Side-chain swaps in a minibinder against an ISWI HAND domain-containing protein

Target, from a vertebrate ISWI HAND domain-containing protein: APRPPKQPNVQDFQFFPPRLFELLEKEILYYRKTIGYKVPRNPDLPNAAQAQKEEQLKIDEAEPLNDEELEEKEKLLTQVYIYSLYST

Starting minibinder, 88 residues: SAEEIAELGEEILELLERGEEAEEELPEAIERFIEKALEEAGSLSAKEQAAVMIMLFEAIRVPSRGASPEERRKAIKVIRFALEQMRS

In silico complex, binder last:
Amino acid sequence: APRPPKQPNVQDFQFFPPRLFELLEKEILYYRKTIGYKVPRNPDLPNAAQAQKEEQLKIDEAEPLNDEELEEKEKLLTQVYIYSLYST
Amino acid sequence: SAEEIAELGEEILELLERGEEAEEELPEAIERFIEKALEEAGSLSAKEQAAVMIMLFEAIRVPSRGASPEERRKAIKVIRFALEQMRS
């Protein structure tokens, strides 16, 4: 089967593994849950109501990162921060 | 574009510096930043992506966790650093 080609990940994201994106998604979902974010309906989508419901469910079910995930996040973000300091 | 993302990041920084008076405005500014950054992340340079990643994690951390004044000041410093990295 062909690989899915549509996710632009990384022009030079070899330093930023997919795991960091997974943790970012979890943090964004939890943030949206804490502020009571309501997903707007996008009328341009086929099945816009279903898409809205599915995204809202992800937010409503979001949980904060556990301790292991927080340690992992801090390690990975420290690497990004160091990379940013020295990559001129 | 990286310029548009930086402008949205600057708006978040300005709102954070205003403190309590801007708290109602902050979620909308963060949401615009999230949407633009995630839409265009793949087209940014590695250095720009590092900065955006840092800003995303910091911007959502402050409202979702009820940041102390000290934590808010740290977030401001980190976001300012990241914006400077986008320019260099």
């Amino acid at each position: 089967a062909p690989r899915p080609p549509k996710q632009p990940n990384v022009q030079d994201f070899q330093f930023f593994p997919p795991r960091l994106f997974e943790l970012l998604e979890k943090e964004i979902l939890y943030y949206r849950k804490t502020i009571g974010y309501k997903v707007p309906r996008n009328p341009d989508l086929p099945n816009a109501a279903q898409a809205q419901k599915e995204e809202q469910l992800k937010i409503d079910e979001a949980e904060p990162l556990n301790d292991e995930e927080l340690e992992e996040k801090e390690k990975l973000l420290t690497q990004v921060y160091i990379y940013s300091l020295y990559s001129t | 574009s990286a310029e548009e993302i930086a402008e949205l990041g600057e708006e978040i920084l300005e709102l954070l510096e205003r403190g309590e008076e801007a708290e109602e405005e902050l979620p909308e500014a963060i949401e615009r930043f999230i949407e633009k950054a995630l839409e265009e992340a793949g087209s940014l340079s590695a250095k720009e992506q590092a900065a955006v990643m840092i800003m995303l994690f910091e911007a959502i951390r402050v409202p979702s966790r009820g940041a102390s004044p000290e934590e808010r000041r740290k977030a401001i410093k980190v976001i300012r650093f990241a914006l400077e990295q986008m320019r260099s």

The site is largely helical and hydrophobic. Binder helix 3 lays M53, F57 and I60 along a target surface running from L20 through L24 to Y31. Helix 2 also meets target Y31, and helix 4 reaches target Y81 and L85. Binder E31 and R65 form salt bridges with target R32 and E27, respectively.

All structures and binding outcomes here are computed predictions, not measurements. Each mutant is compared with the parent, the best design so far.

1. Swapping M to F at position 53 and I to Y at position 60 ranks far worse. Parent M53 contacts target L20, F21 and L24, while I60 meets target E27, I28 and Y31. Rigid rings may crowd these spots, but the mutant has no reliable pose to inspect.

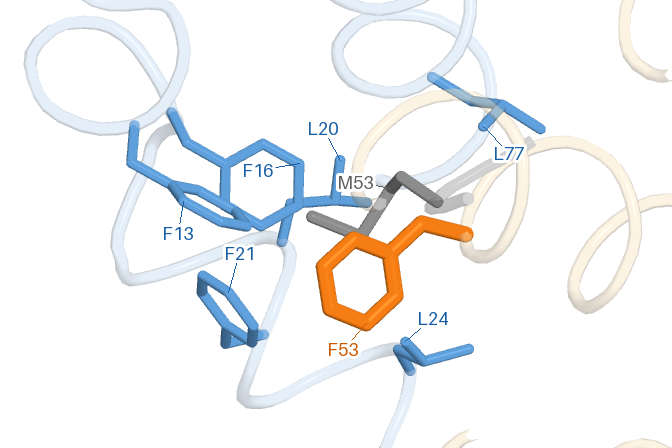
M to F at position 53 near target L20, F21 and L24, with the old side chain gray, the new one orange and target residues blue. Throughout, dashed lines are the polar contacts of just the one model drawn; the discussion ignores those that don't recur across predictions.

2. M to Q at position 53 with S to R at position 64 is predicted to be very damaging. The complex cannot be modeled confidently. Glutamine would put a polar amide among hydrophobic groups, and arginine adds bulk and charge beside target Y31; either could be responsible.

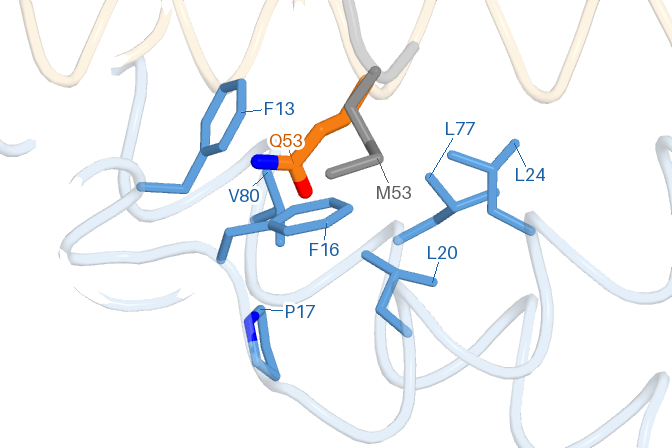
M to Q at position 53, with target F16, L20 and L24.

3. The mutant with L to E at position 38 and M to L at position 86 is plainly inferior by the score. L38 only grazes target I28, and neither new residue holds a steady contact. The pose shifts: binder P27 gains target I35, but binder I34, A46 and A50 lose hydrophobic partners, suggesting an indirect effect.

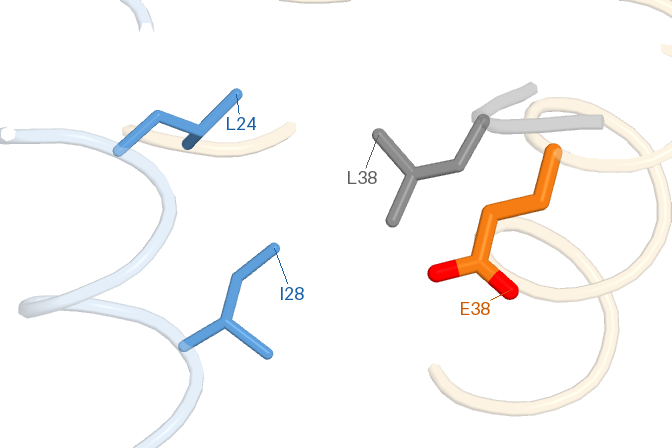
L to E at position 38, with target L24 and I28.

4. Together, L to K at position 38, A to V at position 50 and F to E at position 57 rank much worse. No dependable pose emerges. Parent F57 nestles among target L20, L23, L24, E27, K73 and L77, where burying a carboxylate would probably be costly, though the other swaps may contribute.

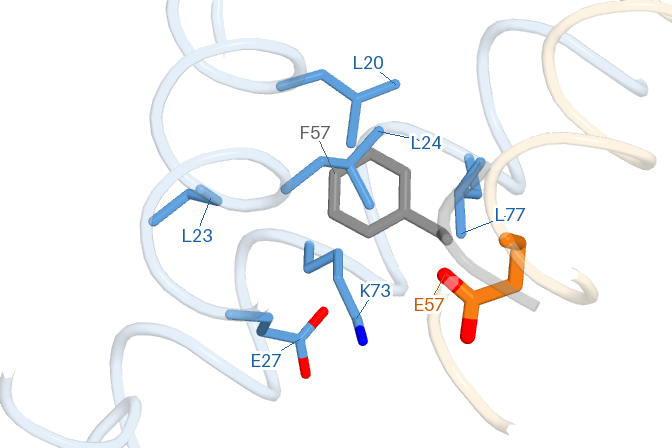
F to E at position 57, with target L20, L23, L24, E27, K73 and L77.

5. E to W at position 31 plus A to M at position 50 is predicted to be highly harmful. Tryptophan cannot keep the salt bridge to target R32, and methionine may overfill the space by target F16 and Y83. The mutant's placement is too uncertain to check this.

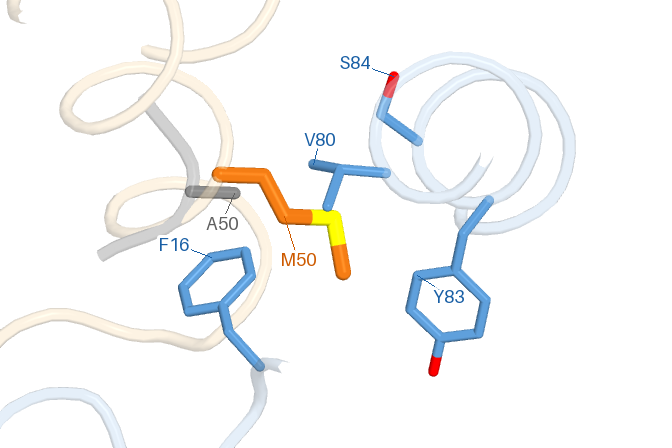
A to M at position 50, with target F16, V80, Y83 and S84.

6. With A to S at position 46 and F to L at position 57, the mutant is far inferior by the score. Position 46 trades target Y83 for F15. L57 keeps only target L24 and L77, suggesting that leucine is too small for the space the ring fills.

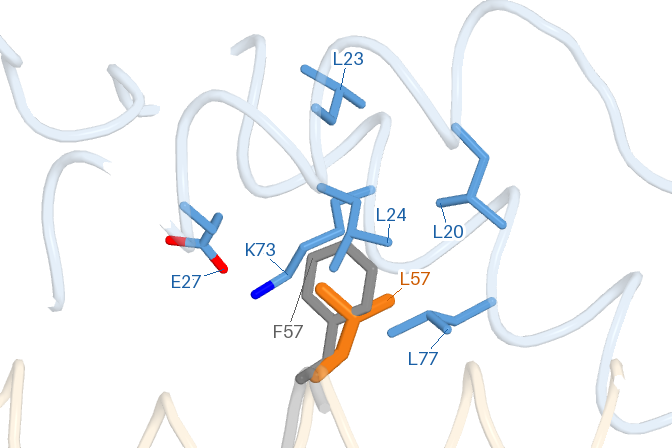
F to L at position 57, with target L20, L23, L24 and L77.

7. L to E at position 38 and F to S at position 57 are predicted to be severely damaging together. E38 finds no lasting partner, and S57 merely brushes its neighbors. A new salt bridge from binder R61 to target E74 apparently cannot offset the missing ring and lost packing at binder I34, A46 and A50.

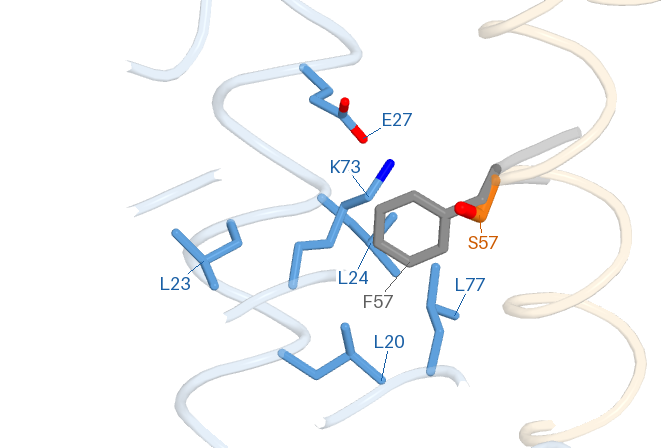
F to S at position 57, with target L24, E27, K73 and L77.

8. Swapping P to I at position 27, M to V at position 53 and P to V at position 63 ranks better, making this the parent. I27 rests against target I35, which proline only skims. V53 exchanges methionine's partners for target F16, V63 keeps target Y31, and binder E31 gains a hydrogen bond to that tyrosine. Firmer packing at this end may help, but no swap is isolated.

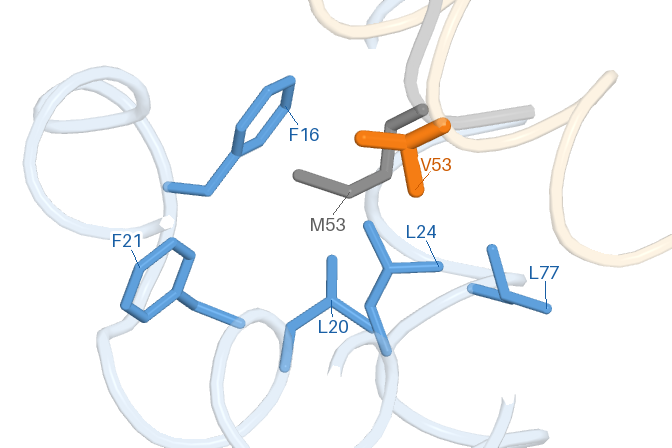
M to V at position 53, with target F16, L20, F21 and L24.

9. I to E at position 27, L to N at position 38 and V to S at position 63 give a far worse rank. In the parent, these residues touch target I35, N9 and Y31, respectively. Turning them all polar probably weakens packing, although no trustworthy pose shows it.

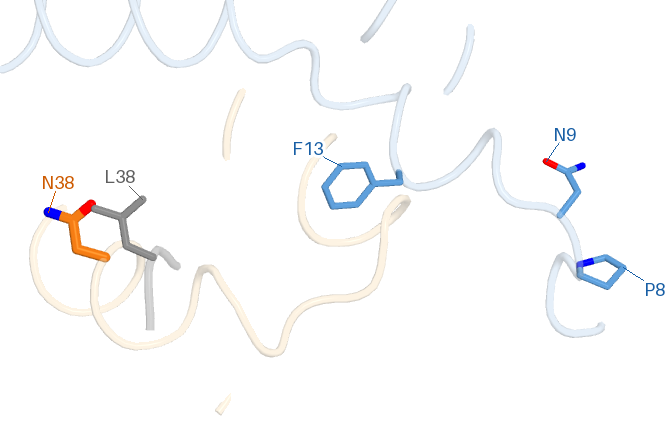
L to N at position 38, with target P8, N9 and F13.

10. A to P at position 46 with E to K at position 58 is predicted to be advantageous, and both are carried forward. The parent's A46 touches target F15, whereas P46 lies against target Y83, plausibly a good partner for proline's ring. Binder A50 and V53 gain target Y83 and L20, respectively. Position 58 has no steady contact before or after, leaving its role unexplained.

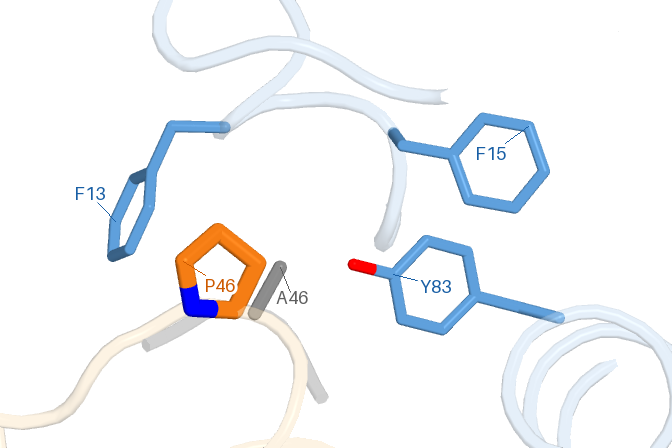
A to P at position 46, with target F13, F15 and Y83.

11. The pair I to M at position 34 and L to Y at position 56 is greatly inferior by the score. M34 loses target Y31, and Y56 meets target I28 instead of L24. Binder A50, F57 and F81 each shed a partner, so the new shapes may disturb the wider fit.

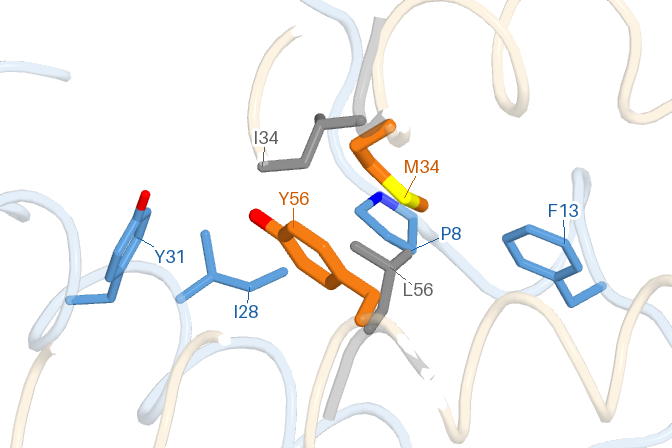
I to M at position 34 and L to Y at position 56, with target I28 and Y31, the old binder overlaid on the new pose.

12. Changing E to Y at position 31 and I to L at position 60 is predicted to be very harmful. The model cannot place this mutant with confidence. Tyrosine forfeits the salt bridge to target R32, while leucine's different branching may fit poorly beside target I28 and Y31.

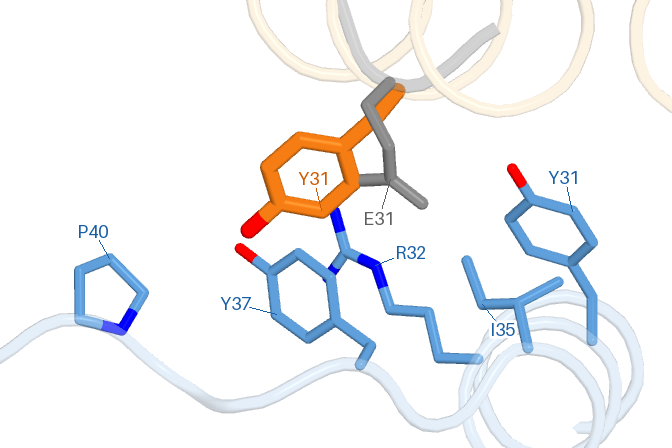
E to Y at position 31, overlaid on the parent's pose, with target Y31, R32 and Y37.

13. Q to A at position 49 and I to A at position 60 rank far below the parent. Position 49 loses target F21, and A60 keeps target Y31 but not E27 or I28. The short methyl groups likely leave gaps.

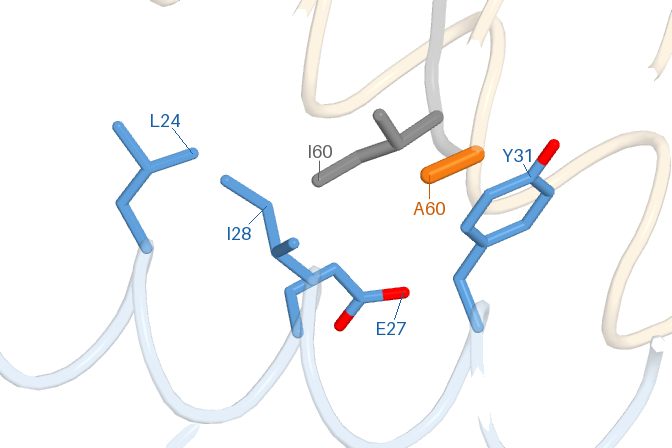
I to A at position 60, with target E27, I28 and Y31.

14. Combining Q to S at position 49 with A to E at position 50 is predicted to be strongly damaging. S49 touches target F16 rather than F21. E50 leaves target F16 and Y83 to hydrogen-bond with target S84 and the Y81 backbone, while binder I54 loses target V80 and Y81. The new polar bonds seem poor compensation for that packing.

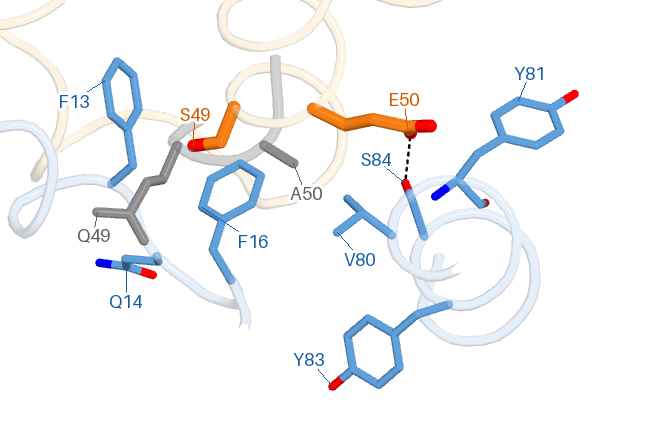
A to E at position 50 and Q to S at position 49, with target F16, Y81, Y83 and S84.

15. I to M at position 34 alongside Q to A at position 49 ranks much worse. M34 moves from target Y31 to I28, and A49 from target F21 to F13, F15 and F16. Despite these contacts, binder A50, V53 and F81 lose partners, which may matter more.

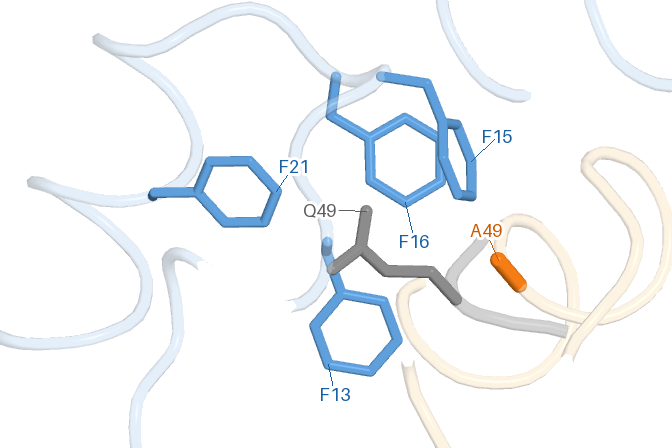
Q to A at position 49, with target F13, F15, F16 and F21.

16. The mutant carrying V to W at position 53 and Q to E at position 85 is far inferior by the score. W53 reaches target F16 and L24 but loses L20, and E85 loosens glutamine's contact with target S84. Binder E31 also loses its hydrogen bond, so the bulky indole may be prying at the interface.

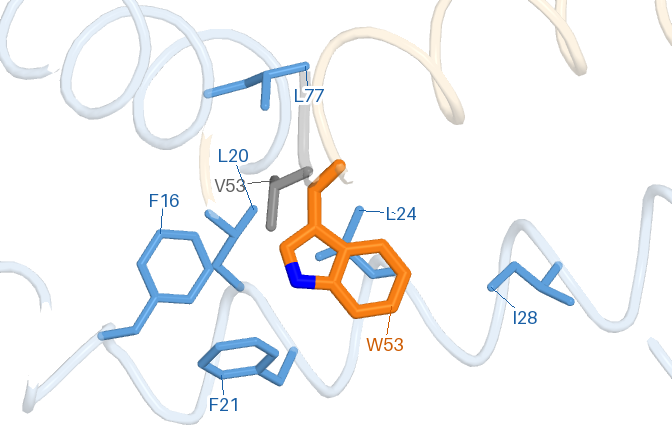
V to W at position 53, with target F16, L20, F21 and L24.

17. E to R at position 14 with Q to R at position 85 is predicted to be helpful, and this becomes the parent. Where Q85 simply touches target S84, R85 hydrogen-bonds to the backbone of target S84 and S87 and to the S87 side chain. Arginine's long reach and donor groups plausibly suit this tail. Binder L38 and A41 also gain contacts. Position 14 has no steady partner either way, but an indirect contribution remains possible.

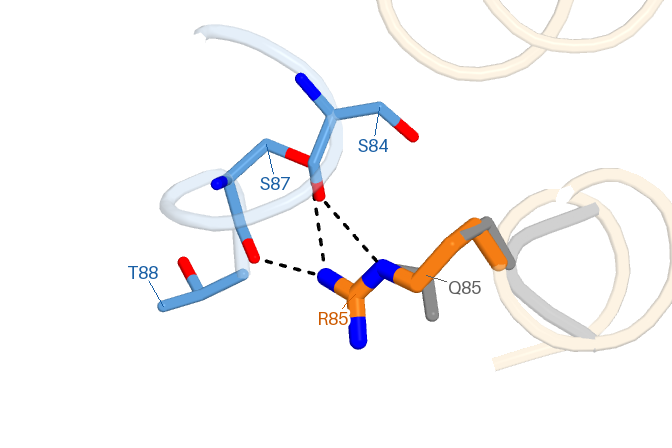
Q to R at position 85, with target S84, S87 and T88.

18. Swapping A to L at position 41 and P to I at position 46 ranks far worse. L41 loses alanine's contacts with target D12 and F13, and I46 keeps target Y83 but trades F15 for Q14. Larger side chains may push this loop away.

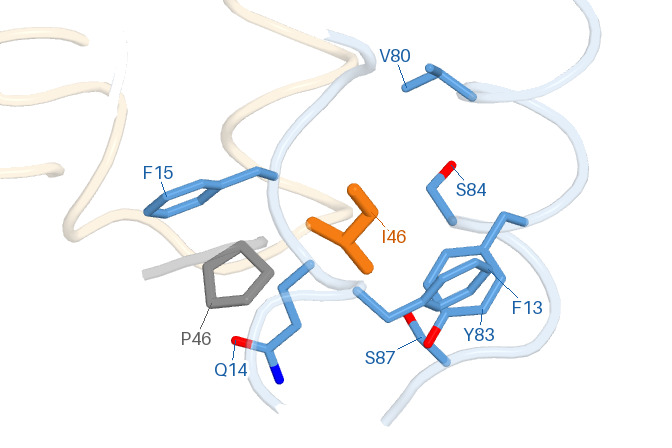
P to I at position 46, with target Q14, F15 and Y83.

The best design is mutant 17, which ranks far better than the start and has a confidently modeled interface. It carries the swaps of mutants 8, 10 and 17.

Final sequence: SAEEIAELGEEILRLLERGEEAEEELIEAIERFIEKALEEAGSLSPKEQAAVVIMLFKAIRVVSRGASPEERRKAIKVIRFALERMRS

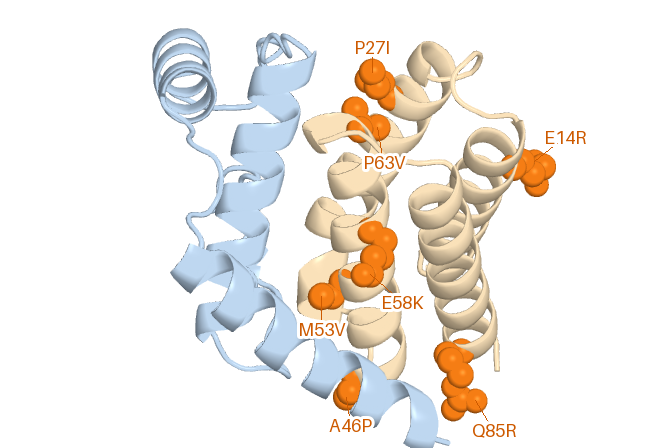
The final complex, with the target pale blue, the binder pale orange and side chains that differ from the start as orange spheres.

The predictions favor a closely fitted hydrophobic core, though swaps always come in combination, so individual preferences are inferred. On the binder, F57 fills the space around target L24 and L77, I60 meets target I28 and Y31, and compact V53 sits by target L20 and F21. Small A41, P46 and A50 suit the target's aromatic patch of F13, F15, F16 and Y83. Binder I27, I34 and V63 pack around target Y31 and I35, while binder I54 and F81 cover target Y81.

Polar groups are favored at the edges: binder E31 for target R32, R65 for target E27, Q49 for the backbone of target Q14 and F15, and R85 for the target's tail. The predictions argue against shrinking binder positions 49, 57 or 60, enlarging 41 or 50, putting a ring at 53, or giving up core packing for new polar contacts.